# A minibinder against a phage capsid-like domain

A tryptophan on one of the target's strands was the landmark of this site, offering a broad aromatic face near an isoleucine-rich strand. The target was a bacterial phage capsid-like C-terminal domain-containing protein, and the binder a 74-residue minibinder. All structures and binding outcomes here were computed, and none was measured.

Target sequence: MKTTATYNYAFWNTMRGKHDRPSDMSEGGNSSGYVVPSEFNEKYLKTLEKENVFRRLATTIDSSTNEGTINVITSIGSAQWLKEMTAIPESADGFKQISANSYKLAAISKIKNSFVGDNNFNIEAYLENEFSRRFGRAEEDAFINGTGIDAPTGILHATGGGEVSVTTEEGVDLSYDDVIKLYFSLKPEHRRNAVWLMNDETAFYLRTLKDANGNYLYNSVDDTILGKPVYYSNYMPSIETGKSPIAFGDFSFYWIIQRQPLTISRLTELYAVNYETGFLGFERLDGKLIVPEAVKLIRMA

Starting design: SHRDEVFLEIDPRSEVEVNVTRRDGFIQVLIRIEYPDGRIVFVLFLIPAEGVTVRVEVRRTREAIIVRVIARHH

Predicted starting complex, target first:
């Protein structure tokens, strides 16, 4: 939704506690608050990319509805073409169906009343940074570890996540050969846009691997492994039995399905005894890996 | 050379959007269907891009919206 100057004026007056005209905001209003002005949303989404690696790597799909299930039907390659599609069985006529839901994410940011009224305080920048940080971290955790129950489905989840293509040997440390096996387990057409995802501890382990002469196996200067970029997330597990510390793939096939963009409500009564104003942020979204073969995982035995 | 073709028949009261994007390694055809009852379905075709051109045709009749996806291999 693109917001008008009239809408934007009323929105920020409401957030600052000035007079409002609810009719001027009616197009953006719902049970979760008011949709943020379009220019603010653009800044918020750019800042969100700094807080959530999936916002940089995944594909965001906007929905026109806040409720119901959205079905995604995928077909890969010419052998998977069908003449007509009304319903596709869960198994294998060259099509897979994935259903996206609507999950709510909410956070409260509080500002002291003296700052809300201070002309030198940039409330817009403050809320942009606060909500991008809070929602960015919650989203990233869910896109990695979520179970698909009351949250998006994460790439590490056994059902609907990426494919485990390499399992280490029991009692054997993660090796460079395992990393090479992971790299080549991804089809060439997916590999073109593939990146690595791991936490800092795993990256440190890999960068300190040495050959028999004590020389490091990796050139660490470029943040690449086998010529592909490395991205970091604290929500990826460390190297540990039963965990998947490394993912490699084309994360653009992880779809972030935005059901409701960020909305904000002003909360004055809840925090009045502390001389504070609360700002309740909401968004509705789902996340699904719609092409599971596009993301490959190492599993530690 | 050969040609693969798929067609979809969609409720004529639906809203249909088609996006064709050439990515490294793939031609991506994304079809968004919003049915009259508000349901949304995405249909995604990923076609290996080497030696292939893709054309999408949309025809509206009283009984259906017909979307044809045609991949020609060179």
């Amino acid at each position: 939704m693109k917001t008008t100057a009239t809408y934007n004026y009323a929105f920020w007056n409401t957030m600052r506690g000035k007079h409002d005209r609810p009719s001027d905001m009616s197009e953006g209003g719902n049970s979760s608050g008011y949709v943020v002005p379009s220019e603010f949303n653009e800044k918020y989404l750019k800042t969100l990319e700094k807080e959530n690696v999936f916002r940089r790597l995944a594909t965001t799909i906007d929905s026109s509805t806040n409720e119901g299930t959205i079905n995604v039907i995928t077909s890969i390659g010419s052998a998977q073409w069908l003449k007509e599609m009304t319903a596709i069985p869960e198994s294998a006529d060259g099509f897979k169906q994935i259903s996206a839901n609507s999950y709510k994410l909410a956070a409260i940011s509080k500002i002291k009343n003296s700052f809300v009224g201070d002309n030198n305080f940039n409330i817009e920048a403050y809320l942009e940074n606060e909500f991008s940080r809070r929602f960015g971290r919650a989203e990233e955790d869910a896109f990695i570890n979520g179970t698909g129950i009351d949250a998006p489905t994460g790439i590490l989840h056994a059902t609907g996540g990426g494919e485990v293509s390499v399992t280490t040997e029991e009692g054997v440390d993660l090796s460079y050969d395992d990393v090479i096996k992971l790299y080549f387990s991804l089809k060439p057409e997916h590999r073109r846009n593939a990146v690595w995802l791991m936490n800092d501890e795993t990256a440190f382990y890999l960068r300190t691997l040495k050959d028999a002469n004590g020389n490091y196996l990796y050139n660490s200067v470029d943040d690449t492994i086998l010529g592909k970029p490395v991205y970091y997330s604290n929500y990826m597990p460390s190297i540990e039995t039963g965990k998947s510390p490394i993912a490699f793939g084309d994360f653009s096939f992880y779809w972030i399905i935005q059901r409701q963009p960020l909305t904000i409500s002003r909360l004055t009564e809840l925090y009045a005894v502390n001389y504070e104003t609360g700002f309740l942020g909401f968004e509705r979204l789902d996340g699904k890996l719609i092409v599971p073969e596009a993301v490959k995982l190492i599993r530690m035995a | 050379s050969h040609r693969d073709e798929v067609f979809l028949e969609i409720d004529p009261r639906s809203e249909v959007e088609v996006n064709v994007t050439r990515r490294d390694g793939f031609i991506q055809v994304l079809i968004r269907i919003e049915y009259p009852d508000g349901r949304i379905v995405f249909v995604l075709f990923l076609i290996p891009a080497e030696g292939v051109t893709v054309r999408v045709e949309v025809r509206r009749t009283r009984e259906a919206i017909i979307v044809r996806v045609i991949a020609r291999h060179h």

The binder's fourth strand paired with the target's backbone from Asn71 to Gly77, while its first strand lay against the target loop carrying Leu82 and Met85. Each step edited the working design, meaning the best binder so far.

## Step 1: V6L and F45I

Binder Val6 rested on target Leu82, and Phe45 on target Ser75 and Phe95. Predicted affinity was essentially unchanged by the pair. Leu6 reached target Ile76, Gln80 and Leu82, while Ile45 moved to Ile73 and Ile76, perhaps an even trade of hydrophobic contacts. Neither edit was kept.

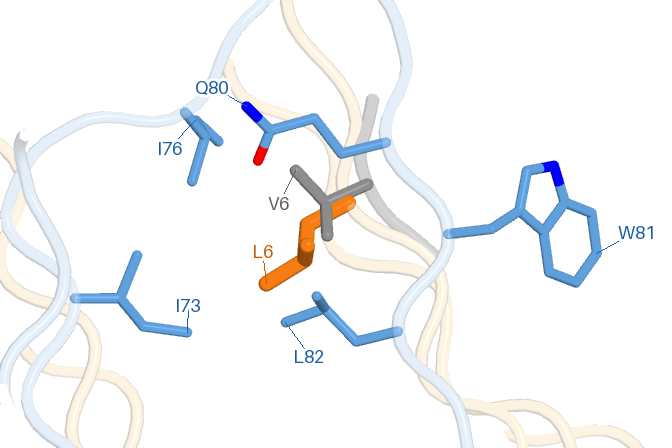
V6L near target Ile76, Gln80 and Leu82, with the old side chain gray, the new one orange and target residues blue. Dashes in these pictures mark polar contacts in a single prediction; the description keeps to bonds found in a majority of the models.

## Step 2: V6Y and L44Y

Tyrosines replaced binder Val6, beside target Leu82, and Leu44, which touched target Thr74 and Trp255 and paired with the backbone of Ile73 and Ser75. The variant underperformed in silico and was dropped. Tyr6 met target Ile76, and Tyr44 met Trp255 and Ile290, its backbone now bonded to Asn71 and Ile73. Binder Phe42 lost Trp255. The added bulk may have shifted the strand's register.

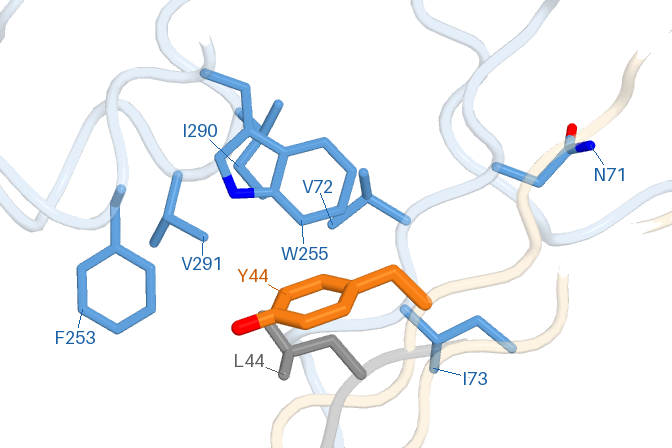
L44Y among target Asn71, Ile73, Trp255 and Ile290.

## Step 3: F45I and L46P

Binder Phe45 lay on target Ser75 and Phe95; Leu46 touched target Ile76 and Phe253 and made backbone hydrogen bonds to Ser75 and Gly77. Predicted affinity was far lower, and the pair was discarded. The binder could not be placed reliably. Proline, lacking the amide hydrogen used in strand pairing, was the likelier cause.

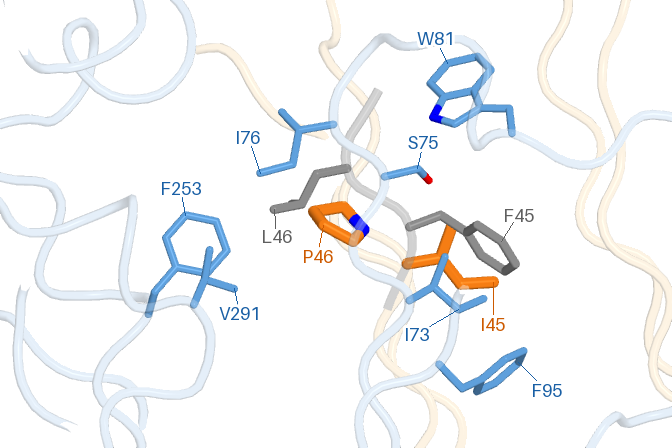
L46P and F45I beside target Ser75, Ile76, Phe95 and Phe253.

## Step 4: L8I

Binder Leu8, on the first strand, leaned on target Met85. The isoleucine variant outperformed the working design in silico and replaced it. Ile8 contacted target Ile88 instead, and binder Phe7 picked up target Glu84. Beta-branched residues suit strands, so isoleucine may have steadied this one while remaining hydrophobic.

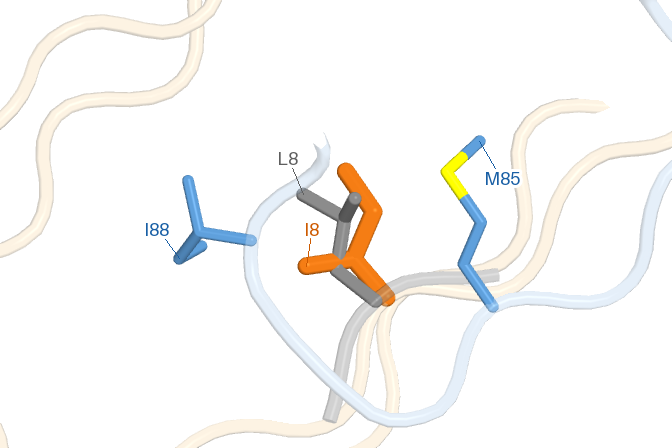
L8I with target Met85 and Ile88.

## Step 5: L46P

Binder Leu46, still paired with target Ser75 and Gly77, now sat among Ile76, Phe253 and Val291. Proline alone was predicted to diminish binding severely and was not kept. No dependable complex emerged, probably because both strand pairing and hydrophobic packing suffered.

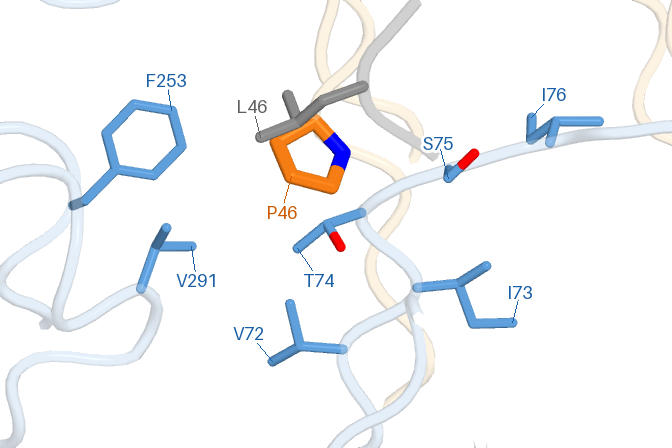
L46P facing target Ser75, Ile76, Phe253 and Val291.

## Step 6: V6L and D24G

Binder Val6 now touched target Trp81 and Met85. Asp24, in a binder loop, lay against target Arg192 and had a backbone hydrogen bond with Asn193. Together the edits were predicted to boost binding greatly, and both were carried forward.

Leu6 settled on target Trp81 and Leu82, while Gly24 only grazed the surface. Its neighbours gained contacts: Gly25 bonded to the backbone of target Glu189, Arg23 met target Asn193, and Gln28 met target Phe253. Glycine may have let the loop fit more closely while removing a negative charge near Glu189, although neither edit was tested alone.

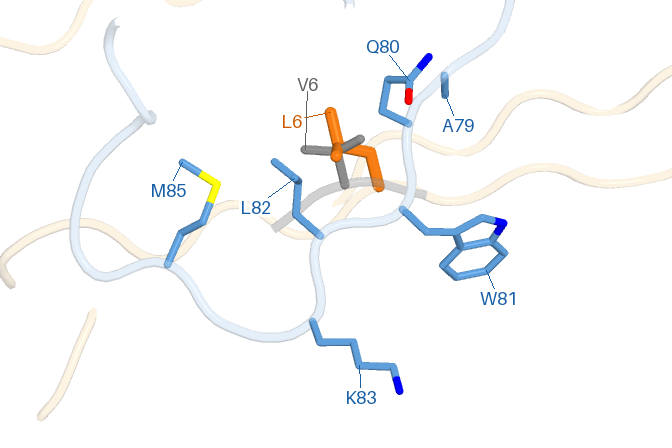
V6L beside target Trp81, Leu82 and Met85.

## Step 7: F7L and L46W

Binder Phe7 only brushed target Leu82, whereas Leu46 nestled among target Ile76, Phe253 and Val291. The variant was far inferior by the score and was rejected. Leu7 remained peripheral, but Trp46 kept only Val291 and lost its backbone pairing. Binder Arg23 also lost its links to target Asn193, Asp250 and Ser252. The indole was probably too large for this spot.

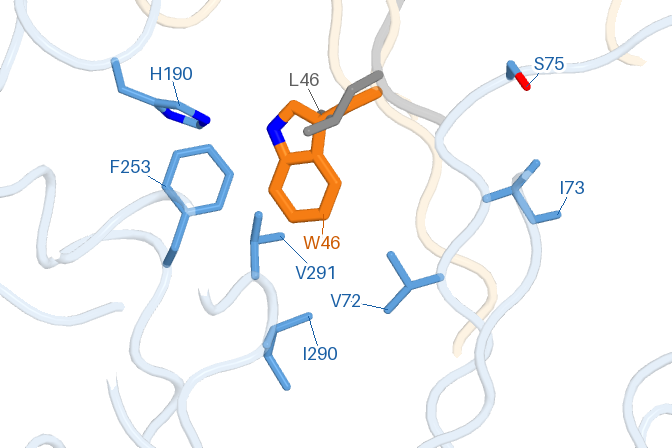
L46W near target Ser75, Phe253 and Val291.

## Step 8: D4P

Binder Asp4, early in the first strand, skimmed target Ser78 and Trp81. Proline performed comparably in silico and was not adopted. Pro4 and Arg3 met target Trp81, and Glu5 paired with target Gln80. Those gains may have been offset by lost contacts with target Leu82, Phe95 and Val291.

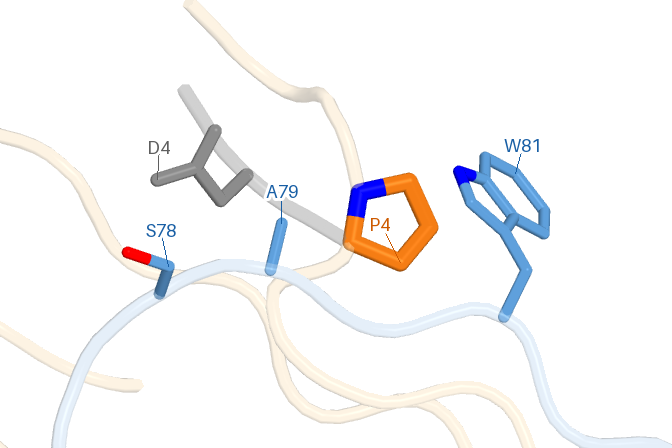
D4P next to target Ser78, Ala79 and Trp81.

## Step 9: F26L and F45E

Binder Phe26, on the third strand, covered target Glu189 and His190, and Phe45 touched target Ser75 and Phe95. Predicted affinity was lower, so the working design stood. Leu26 kept Glu189 but exchanged His190 for target Phe253; Glu45 hydrogen-bonded to Ser75 but lost Phe95. The cost could have come from losing the ring at 26 or placing a charge at 45.

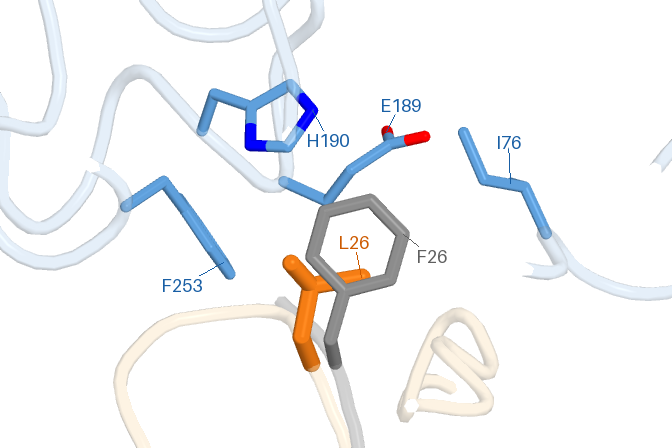
F26L with target Glu189, His190 and Phe253.

## Step 10: I8A and F45W

Binder Ile8 contacted target Ile88, and Phe45 contacted target Ser75 and Phe95. The variant was about level by the score and was set aside. Ala8 touched target Met85, while Trp45 kept Ser75 and bonded to the backbone of target Gly77. Binder Phe7 also paired with target Leu82. The new bonds may have compensated for the smaller side chain at 8.

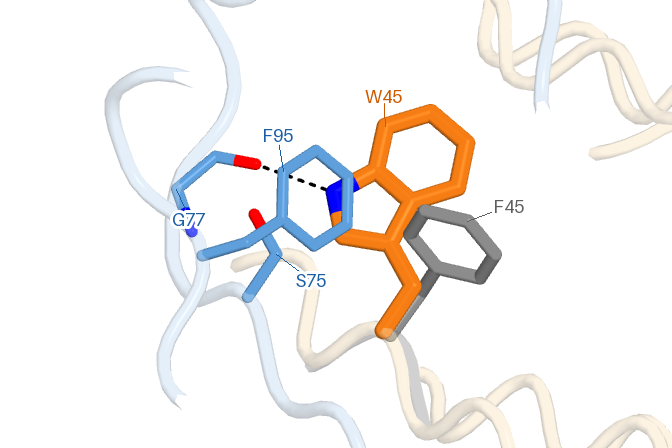
F45W beside target Ser75, Gly77 and Phe95.

## Step 11: P36A and F45I

Binder Pro36 sat in a loop with no consistent target partner, while Phe45 rested on target Ser75 and Phe95. Predicted affinity hardly moved, and neither edit was retained. The binder shifted: Ile45 met target Ile73 and Ile76, and the first strand gained contacts, but Ile40 lost target Asn66, Thr69 and Ile70. These changes apparently balanced.

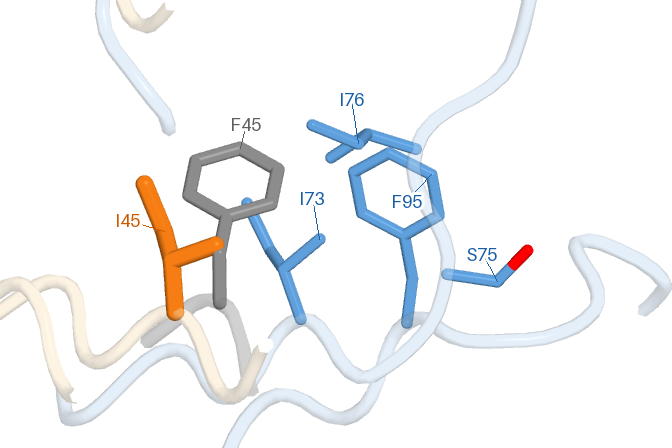
F45I among target Ile73, Ser75, Ile76 and Phe95.

## Step 12: G25K and I40Y

Binder Gly25 bonded to the backbone of target Glu189. Ile40 touched target Asn66 and Ile70 and paired with Thr69 and Asn71. The variant underperformed badly in silico and was dropped. With no trustworthy bound model, contacts could not explain why; lysine may have strained the loop, or tyrosine crowded the paired strand.

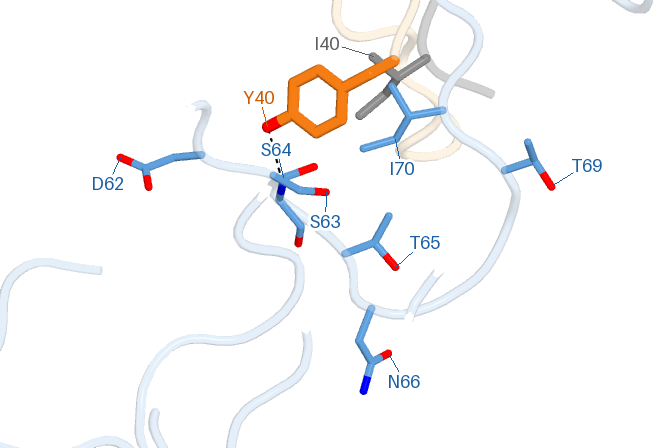
I40Y near target Asn66, Thr69 and Ile70.

## Step 13: F42Y

Binder Phe42 lay against target Ile61, Ile70, Val72 and Trp255. Tyrosine left predicted binding much the same and was not kept. It preserved that packing and the backbone bonds to target Asn71 and Ile73, suggesting that the ring did the work and the hydroxyl was merely tolerated.

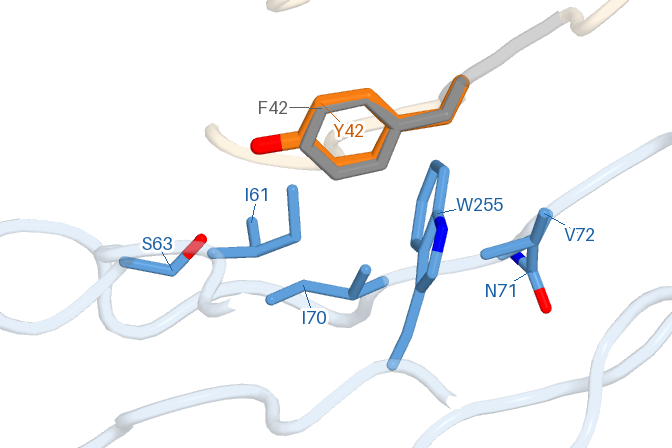
F42Y against target Ile61, Ile70, Val72 and Trp255.

## Step 14: D11E

Binder Asp11 occupied a loop without lasting target contact. Glutamate was roughly equivalent by the score, leaving the working design in place. It found no partner either, so the longer acid presumably made little difference.

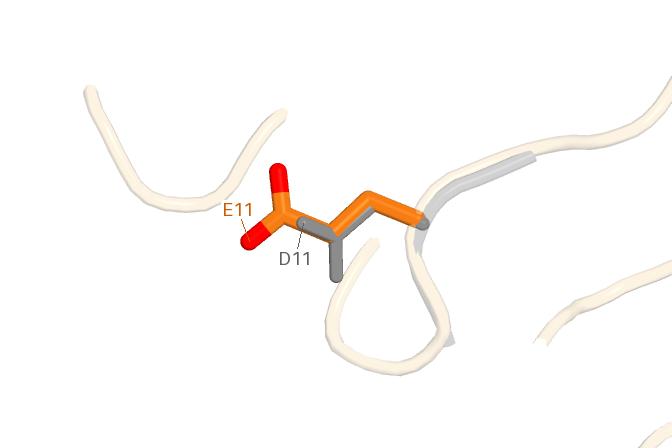
D11E, with no target residue close enough to draw.

## Step 15: L6R and E34F

Binder Leu6 lay on target Trp81 and Leu82, while Glu34, on the third strand, just reached target Asn66. The pair was predicted to diminish binding and was discarded. Arg6 traded its packing for a hydrogen bond to target Ser75, and Phe34 made no stable contact. Lost hydrophobic contact at 6 seemed the likelier cause, though it was not isolated.

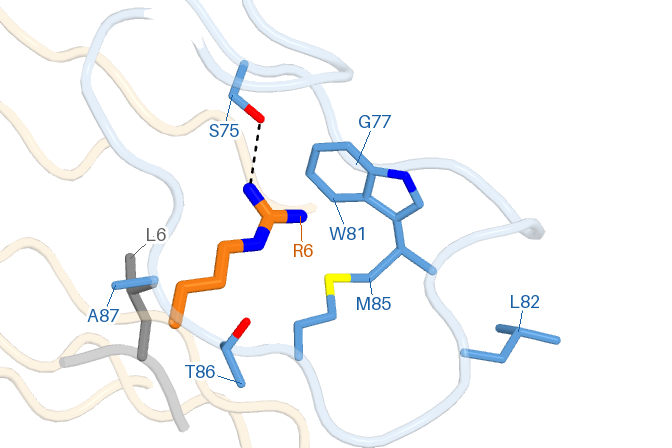
L6R with target Ser75, Trp81 and Leu82.

## Step 16: L44S

Binder Leu44, midway along the paired strand, touched target Thr74 and Phe253 and bonded to the backbone of Ile73 and Ser75. Predicted affinity was far lower with serine, which was rejected. No convincing bound arrangement remained, suggesting that the pairing needed support from a well-fitting hydrophobic side chain.

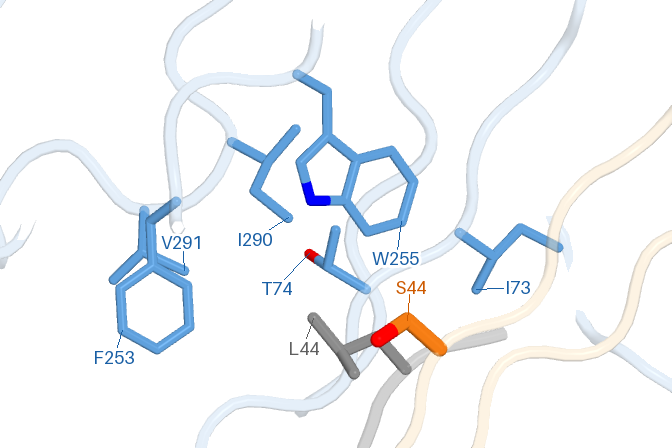
L44S near target Thr74, Phe253 and Trp255.

## Step 17: E9W and L46K

Binder Glu9 touched target Met85, and Leu46 sat against target Ile76, Phe253 and Val291. This variant was greatly inferior by the score and was not kept. Its placement was uncertain. Burying lysine among hydrophobic residues was a plausible cause, though Trp9 may have contributed.

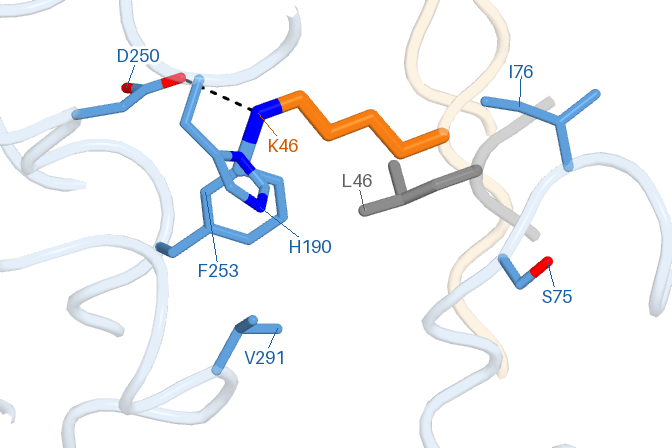
L46K facing target Ile76, Phe253 and Val291.

## The design with V6L, L8I and D24G

The best design came from step 6. It far outperformed the start in silico, and its interface was predicted with confidence.

Final sequence: SHRDELFIEIDPRSEVEVNVTRRGGFIQVLIRIEYPDGRIVFVLFLIPAEGVTVRVEVRRTREAIIVRVIARHH

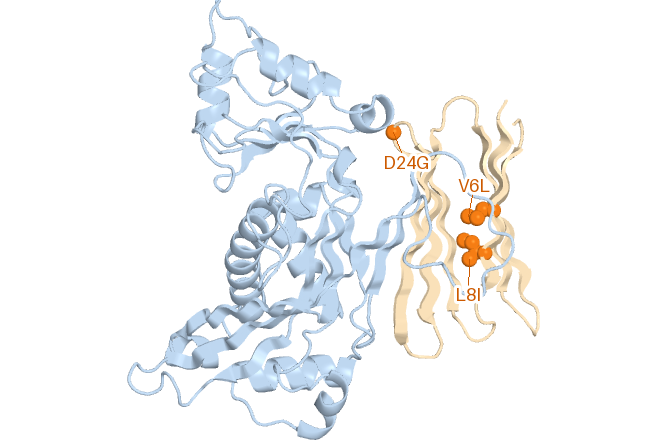
The final complex, with the target pale blue, the binder pale orange and the side chains that differ from the start as orange spheres.

## What this target wants from a binder

The predictions favored an unbroken binder strand, with Ile40, Phe42, Leu44 and Leu46 pairing along target Thr69 to Gly77. Position 42 accepted phenylalanine or tyrosine against target Trp255, and leucine fared best at 44 and 46, beside target Phe253. Position 45 was more permissive, as variants carrying isoleucine or tryptophan could hold level.

Around that strand, the models favored aliphatic residues at binder positions 6 and 8, facing target Trp81, Leu82 and Ile88. They also favored glycines at 24 and 25, flanked by Arg23 in a salt bridge with target Asp250 and Phe26 against target His190.

The clearest things to avoid were proline at 46 and serine at 44. Paired edits also cautioned, less directly, against large aromatics at 44 or 46, charges at 6, 45 or 46, and lysine at 25 together with tyrosine at 40.